The target is antibiotic biosynthesis monooxygenase from Pseudomonadota.

Target sequence: MTHLIAIAATARAKANRSEELGAAFMALVAPSRAEPGSIVYELHRSTQDADLWMVYEVWASQEAFDAHLATAHLQAFLGRAPELVEGDIDIQPFVPLTRAP

Starting nanobody, numbered sequentially along the chain: EVQLVESGGGLVQAGGSLGLSCSASGLPIVISRDGWYRQAPGKQREFVARIRISGSTEYADTVKGRFTISRDNAKNTVYLQMNSLKPEDTAVYYCSSQQGRNDPYWGQGTLVTVSS

The two are predicted to dock like this:
């Protein structure tokens, strides 16, 4: 039984690093959308806090999401994250209730 | 099912070093906050070290400069390198892993004994 996986991933930039964090997130978009099982991969910036960024993702399966975590482009982003992100990245998984498989 | 399995505990002389491993299954540690805690006899469990999803690290003051937390995402394993060990470091060491705002998962613990 295959379950779609939705992800809300949010991160707050360190002081004066918001544009760099945004660029680092932007570099993920095209390669992530090209992965097998990527359905949605959309970068967002908060309208109320310019340091807050969010990626909304939908993956065809847990296996597809697990493969995404192992990609070179995501690992490269995570290698830069300590310099760009204040505190931690918040990753919340969801089951989409209104999106057809 | 999520399982965290610690290994590498044992008896070591003061001033020595010991490396601990925590092998995770059933969850990808790359998207979790992972950490080490310890509990000495008669004491409360205390924080030792944490590695965040971002890769940033945090240490208890009592271990700073002596202990290093790291992880290998490909092996789904978290490590604690303990150097310059003291008898006060004697404890059962527990691995923890937490995704999002869920309750953390815990391992069964591995005993580290530091003799003088």
């Amino acid at each position: 039984m295959t379950h779609l996986i939705a992800i809300a991933a949010t991160a707050r930039a360190k002081a004066n690093r918001s544009e760099e964090l945004g660029a680092a997130f932007m570099a993920l978009v095209a390669p992530s959308r090209a992965e097998p099982g990527s359905i949605v991969y959309e970068l967002h910036r908060s309208t109320q806090d310019a340091d807050l960024w969010m990626v909304y993702e939908v993956w065809a399966s847990q296996e597809a999401f697990d493969a995404h975590l192992a990609t070179a482009h995501l690992q490269a982003f995570l290698g830069r994250a300590p310099e760009l992100v204040e505190g931690d990245i918040d990753i919340q998984p969801f089951v989409p209730l209104t999106r057809a498989p | 099912e999520v399982q965290l399995v610690e290994s590498g505990g044992g008896l070591v002389q003061a001033g020595g070093s010991l490396g601990l491993s925590c092998s995770a299954s059933g969850l990808p540690i790359v998207i979790s906050r992972d950490g080490w805690y310890r509990q000495a006899p008669g004491k409360q469990r205390e924080f030792v070290a944490r590695i965040r999803i971002s890769g940033s690290t945090e240490y208890a003051d009592t271990v700073k400069g002596r202990f290093t937390i790291s992880r290998d995402n490909a092996k789904n394993t978290v490590y604690l390198q303990m150097n310059s060990l003291k008898p006060e470091d004697t404890a059962v060491y527990y691995c923890s892993s937490q995704q999002g705002r869920n309750d953390p998962y815990w391992g069964q613990g591995t005993l580290v004994t530091v003799s003088s």

Every effect described rests on an interface score from a structure prediction model, so structures and outcomes alike are computed, not measured.

The first trial makes the change G55N in the binder's CDR2 and gives a better predicted binder. Glycine only grazes target P82, whereas asparagine rests against that ring and hydrogen bonds to the backbone of target L78. An amide side chain can donate a hydrogen bond to an exposed helix carbonyl, which probably accounts for the gain. This design becomes the template, the best so far, on which further changes are made and against which they are judged.

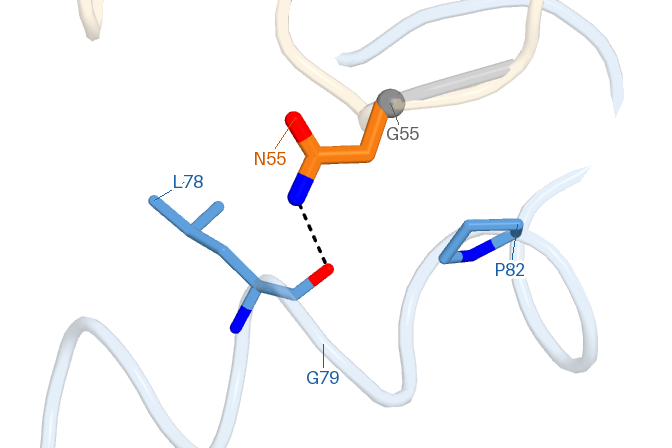
G55N beside target L78, G79 and P82, with the old side chain gray, the new one orange and target residues blue. Throughout, dashed lines are the polar contacts of just the one model drawn; the text goes by what most predictions agree on, which may be fewer bonds.

With P28N in CDR1, the design is superior by the score. Proline and asparagine both lie against target L69, so the local contact explains little. The new contact is elsewhere, between binder framework residue N73 and target Q75, and removing the rigid proline may let the binder settle differently. N28 joins the template.

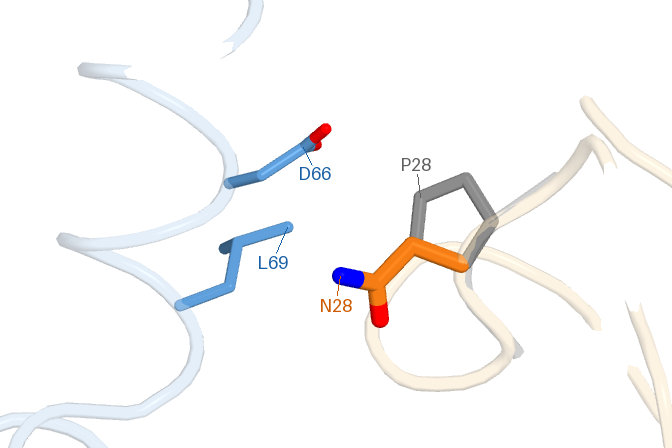
P28N with target D66 and L69.

S54G, in CDR2, yields a poorer predicted binder. The serine nestles among V85, D88 and I89 of a target loop and hydrogen bonds to D88 and the G87 backbone. With glycine the pose shifts, leaving position 54 just brushing target L78 and P82. Binder R33 and R52 gain salt bridges to target D88, and binder N28 a hydrogen bond to target D66, but binder I53 and N55 lose their hydrogen bonds. The serine appears to hold CDR2 in register.

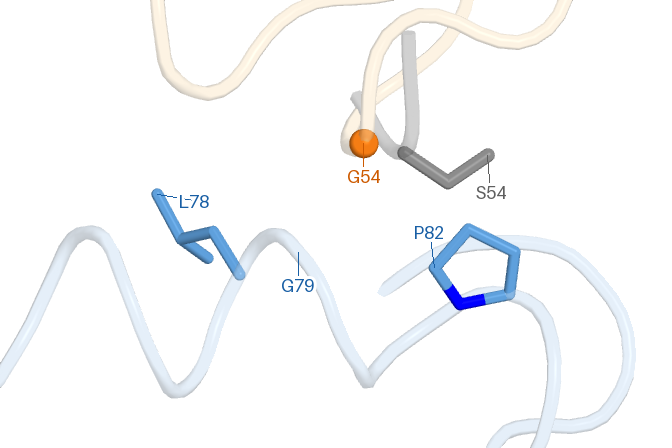
S54G near target L78, G79 and P82, with the old binder laid onto the new pose.

The combined CDR2 change R52K/S54H/N55S is far inferior by the score. Lysine meets target D88 as arginine does. Histidine keeps a bond to the target G87 backbone and reaches A81 and P82 as well, but lacks the serine's hydrogen bonds to D88. Binder S55 loses the asparagine's hold on target L78 and P82. The missing hydrogen bonds are a plausible cause, though no single change can be blamed.

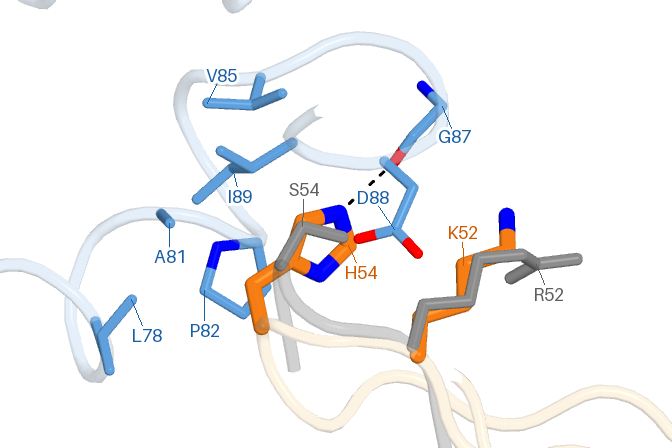
S54H and R52K with target residues including P82, V85, G87 and D88.

The next trial, V30F in CDR1, gives a poorer predicted binder. Valine sits against target L69, while phenylalanine reaches target Q75 and L78 instead. Binder N28 loses L69 too, and binder N73 loses its packing and hydrogen bond with Q75. The large ring seems to win its contacts by displacing those of its neighbours.

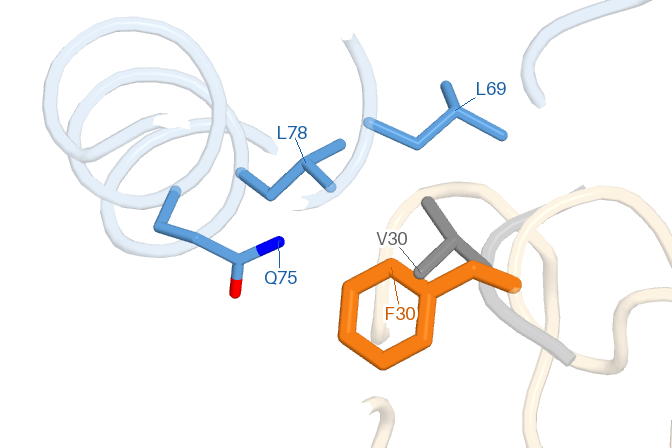
V30F with target L69, Q75 and L78.

S54D leaves the design far inferior by the score. The prediction settles on no reliable pose, so there are no new contacts to interpret. In the serine's place, a carboxylate would face the backbone of target G87 and the acidic D88, trading a hydrogen bond donor for a likely repulsion.

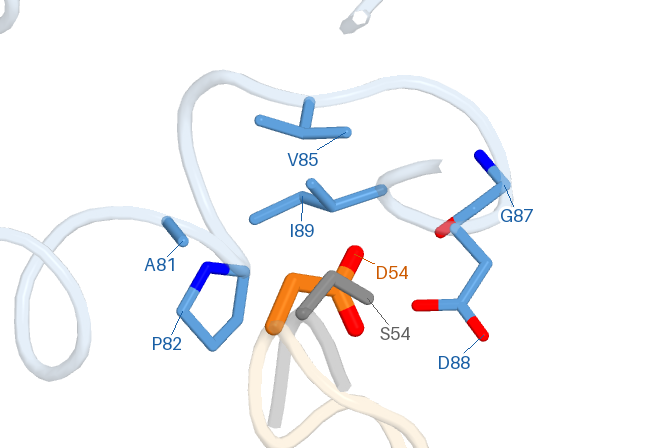
S54D laid onto the earlier design's pose, near target V85, G87, D88 and I89.

R33L, in CDR1, is about level with the template by the score and is not kept. Here the arginine only skims target D88, and leucine finds no lasting partner. In this template the position apparently has little to lose.

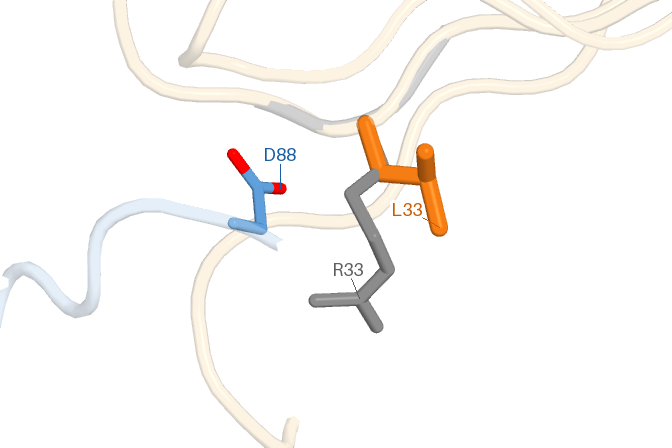
R33L with target D88.

A trial of N55D produces a much poorer predicted binder. The bond to the target L78 backbone and the contact with P82 both disappear, and binder S54 loses its packing against target D88 and I89. Aspartate has nearly the shape of asparagine, but its charged side chain cannot donate a hydrogen bond. The comparison suggests that the neutral donor matters more here than size.

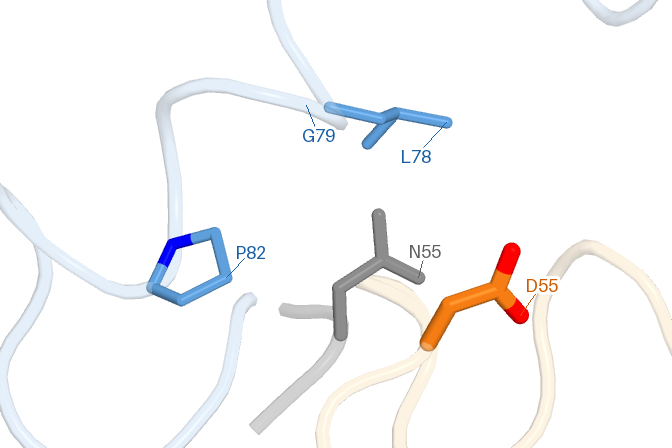
N55D with target L78, G79 and P82.

G100Y, in CDR3, is far superior by the score. Glycine makes no stable contact, while tyrosine lies against I91 and P93 on a target strand. A broad aromatic ring suits these nonpolar side chains, and covering them probably extends the hydrophobic part of the interface. Y100 is carried forward with N28 and N55.

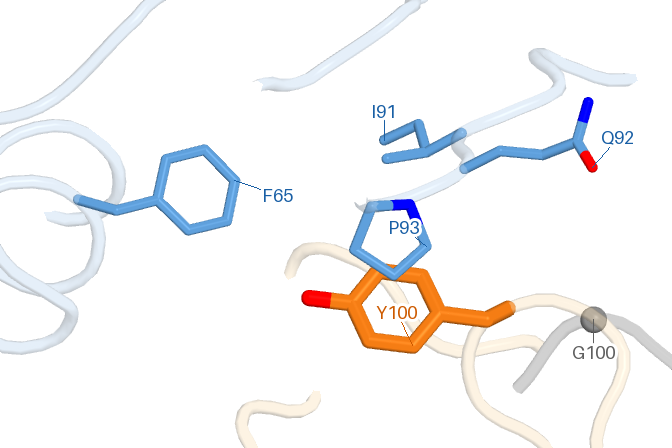
G100Y with target F65, I91, Q92 and P93.

I53Q/N55P/R101Q alters CDR2 and CDR3 together, and the result is a much poorer predicted binder. Binder I53 packs against target I89 and I91 and bonds through its backbone to D88, but glutamine hardly reaches any of them. Proline at 55 still meets target P82 but has no donor for the L78 backbone. Glutamine at 101 stays against target Q92 without the arginine's salt bridge to D90. The trial does not separate these losses.

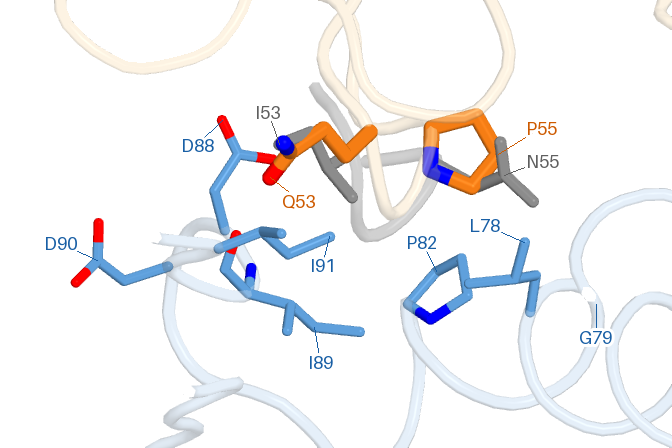
I53Q and N55P with target residues including L78, P82, D88, I89 and I91.

Reversing a charge with R101D makes neither a better nor a poorer predicted binder. The salt bridge to target D90 gives way to two like charges close together, while the aspartate hydrogen bonds to target Q92. That bond may compensate, or the salt bridge may be worth little, as is common where water screens the charges. The template retains arginine.

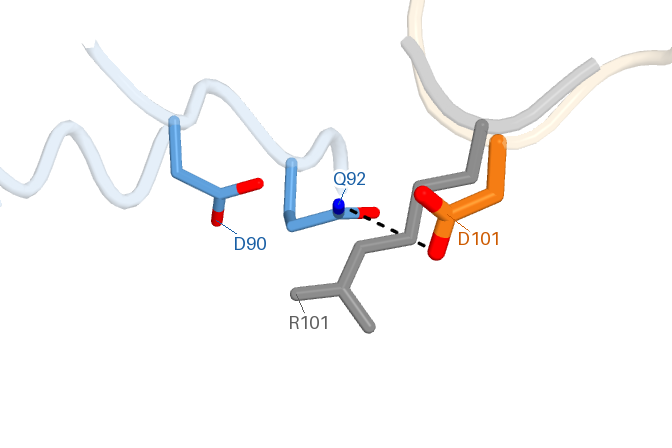
R101D with target D90 and Q92.

Y100I is inferior by the score. Where tyrosine covers target I91 and P93, isoleucine makes only glancing contact with D90 and I91, and binder I53 also loses its contact with I91. Hydrophobicity alone seems insufficient, since the shorter, branched side chain lacks the ring's reach and flat face.

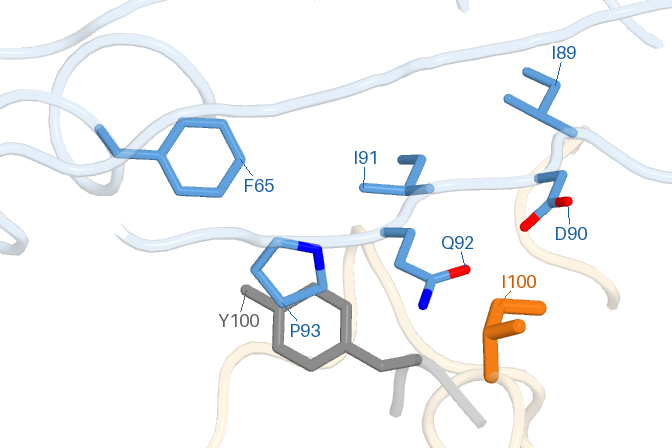
Y100I with target residues including D90, I91 and P93.

The changes R33I/Y100D/R101L together make a poorer predicted binder. None of the new side chains engages the target steadily, so the old residues' contacts with target D88 and the strand from D90 to P93 are gone. Binder I31 also leaves target F65 and L69. Hydrogen bonds gained by binder N28 and S54 do not make up the difference. Losing the tyrosine is a likely contributor, given Y100I, but is not isolated here.

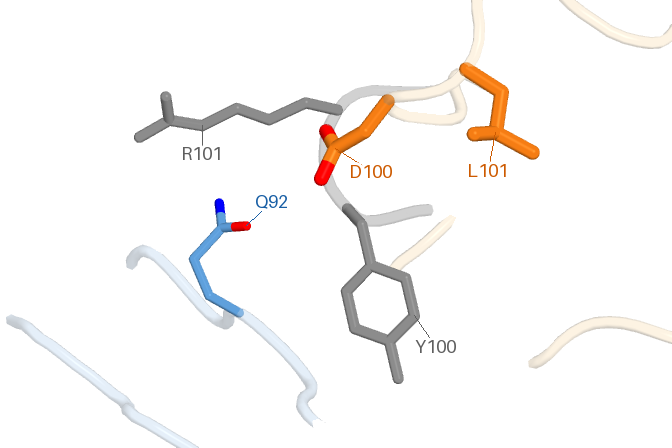
Y100D and R101L near target Q92, with the old binder laid onto the new pose.

D34N/E58D/Q99P, a change in each CDR, proves superior by the score. None of these positions has a steady target contact before or after, and the only contact gained is binder S54 packing against target D88. The contacts therefore leave the result largely unexplained. Less negative charge near an acidic surface, or a stiffer CDR3, could help. All three changes enter the template.

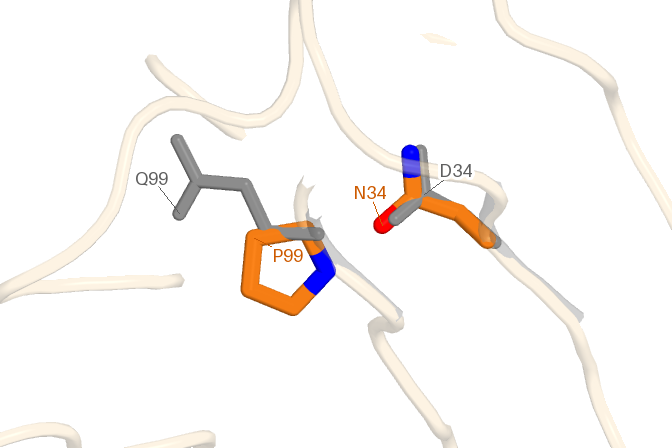
D34N and Q99P, with no target residue close enough to be drawn.

R33S gives a poorer predicted binder. In the current template the arginine forms a salt bridge with target D88, and serine makes no lasting contact. The earlier R33L is neutral in a template where the arginine scarcely reaches D88. Although the replacements differ, this suggests that the arginine matters once it is placed to pair with the acid.

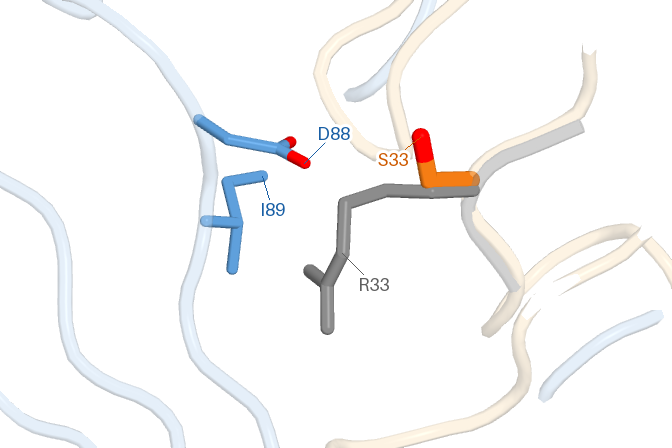
R33S with target D88 and I89.

S54D, tried on this newer template, is again far inferior by the score. This time the binder takes a shifted pose. The aspartate bonds to the target G87 backbone and forms a salt bridge with K14, but lies near the like charge of E86 and loses the serine's contacts with V85, D88 and I89. CDR1 gives up contacts with target F65 and L69 for others with Q75 and L78. A new salt bridge apparently cannot repay that displacement.

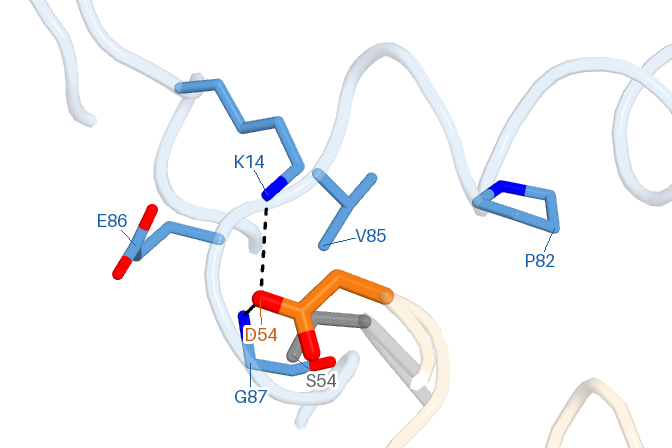
S54D near target K14, E86 and G87, with the old binder laid onto the new pose.

With R52N in CDR2, the score is essentially unchanged. Asparagine leans on target D88 as arginine does, although binder S54 loses contact with target V85. A positive charge seems unnecessary at position 52, and the change is not adopted.

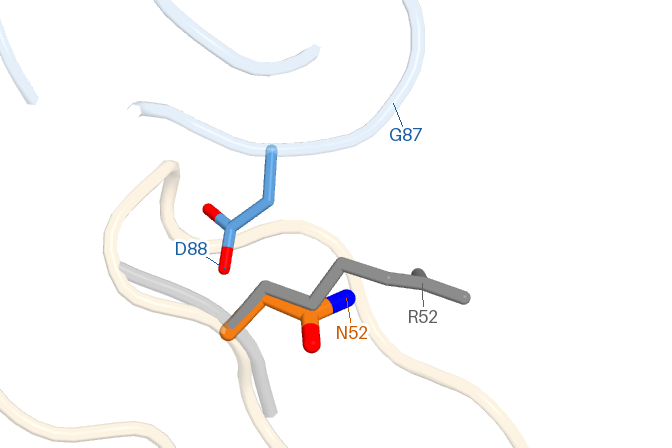
R52N with target G87 and D88.

The best design overall carries P28N/D34N/G55N/E58D/Q99P/G100Y. It is a far better predicted binder than the starting nanobody, and its interface is modelled with confidence.

Final sequence: EVQLVESGGGLVQAGGSLGLSCSASGLNIVISRNGWYRQAPGKQREFVARIRISNSTDYADTVKGRFTISRDNAKNTVYLQMNSLKPEDTAVYYCSSQPYRNDPYWGQGTLVTVSS

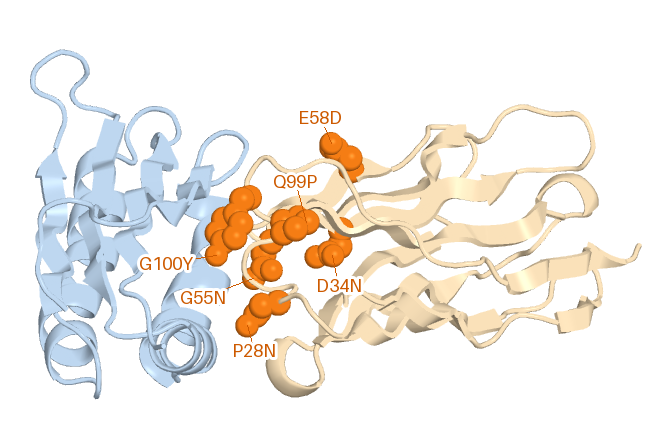
The whole final complex, with the target pale blue, the binder pale orange and side chains that differ from the start as orange spheres.

Against this target, the predictions favor a CDR2 anchored by hydrogen bonds from small, neutral side chains. Serine at binder position 54 fits the target loop around G87 and D88, and asparagine at 55 reaches the L78 backbone. They also favor an aromatic ring, here tyrosine, at binder position 100 over target I91 and P93. Binder V30, I31 and I53 supply further nonpolar contact across target F65, L69, I89 and I91, though neither isoleucine is tested alone. Asparagine is preferred to proline at binder position 28, and arginine at 33 is useful where it can pair with target D88. The binder's charges at 52 and 101 appear dispensable.

The predictions most clearly disfavor aspartate at binder position 54 or 55. They also count against glycine at 54, a bulky ring at 30, and a short branched side chain in place of the tyrosine at 100.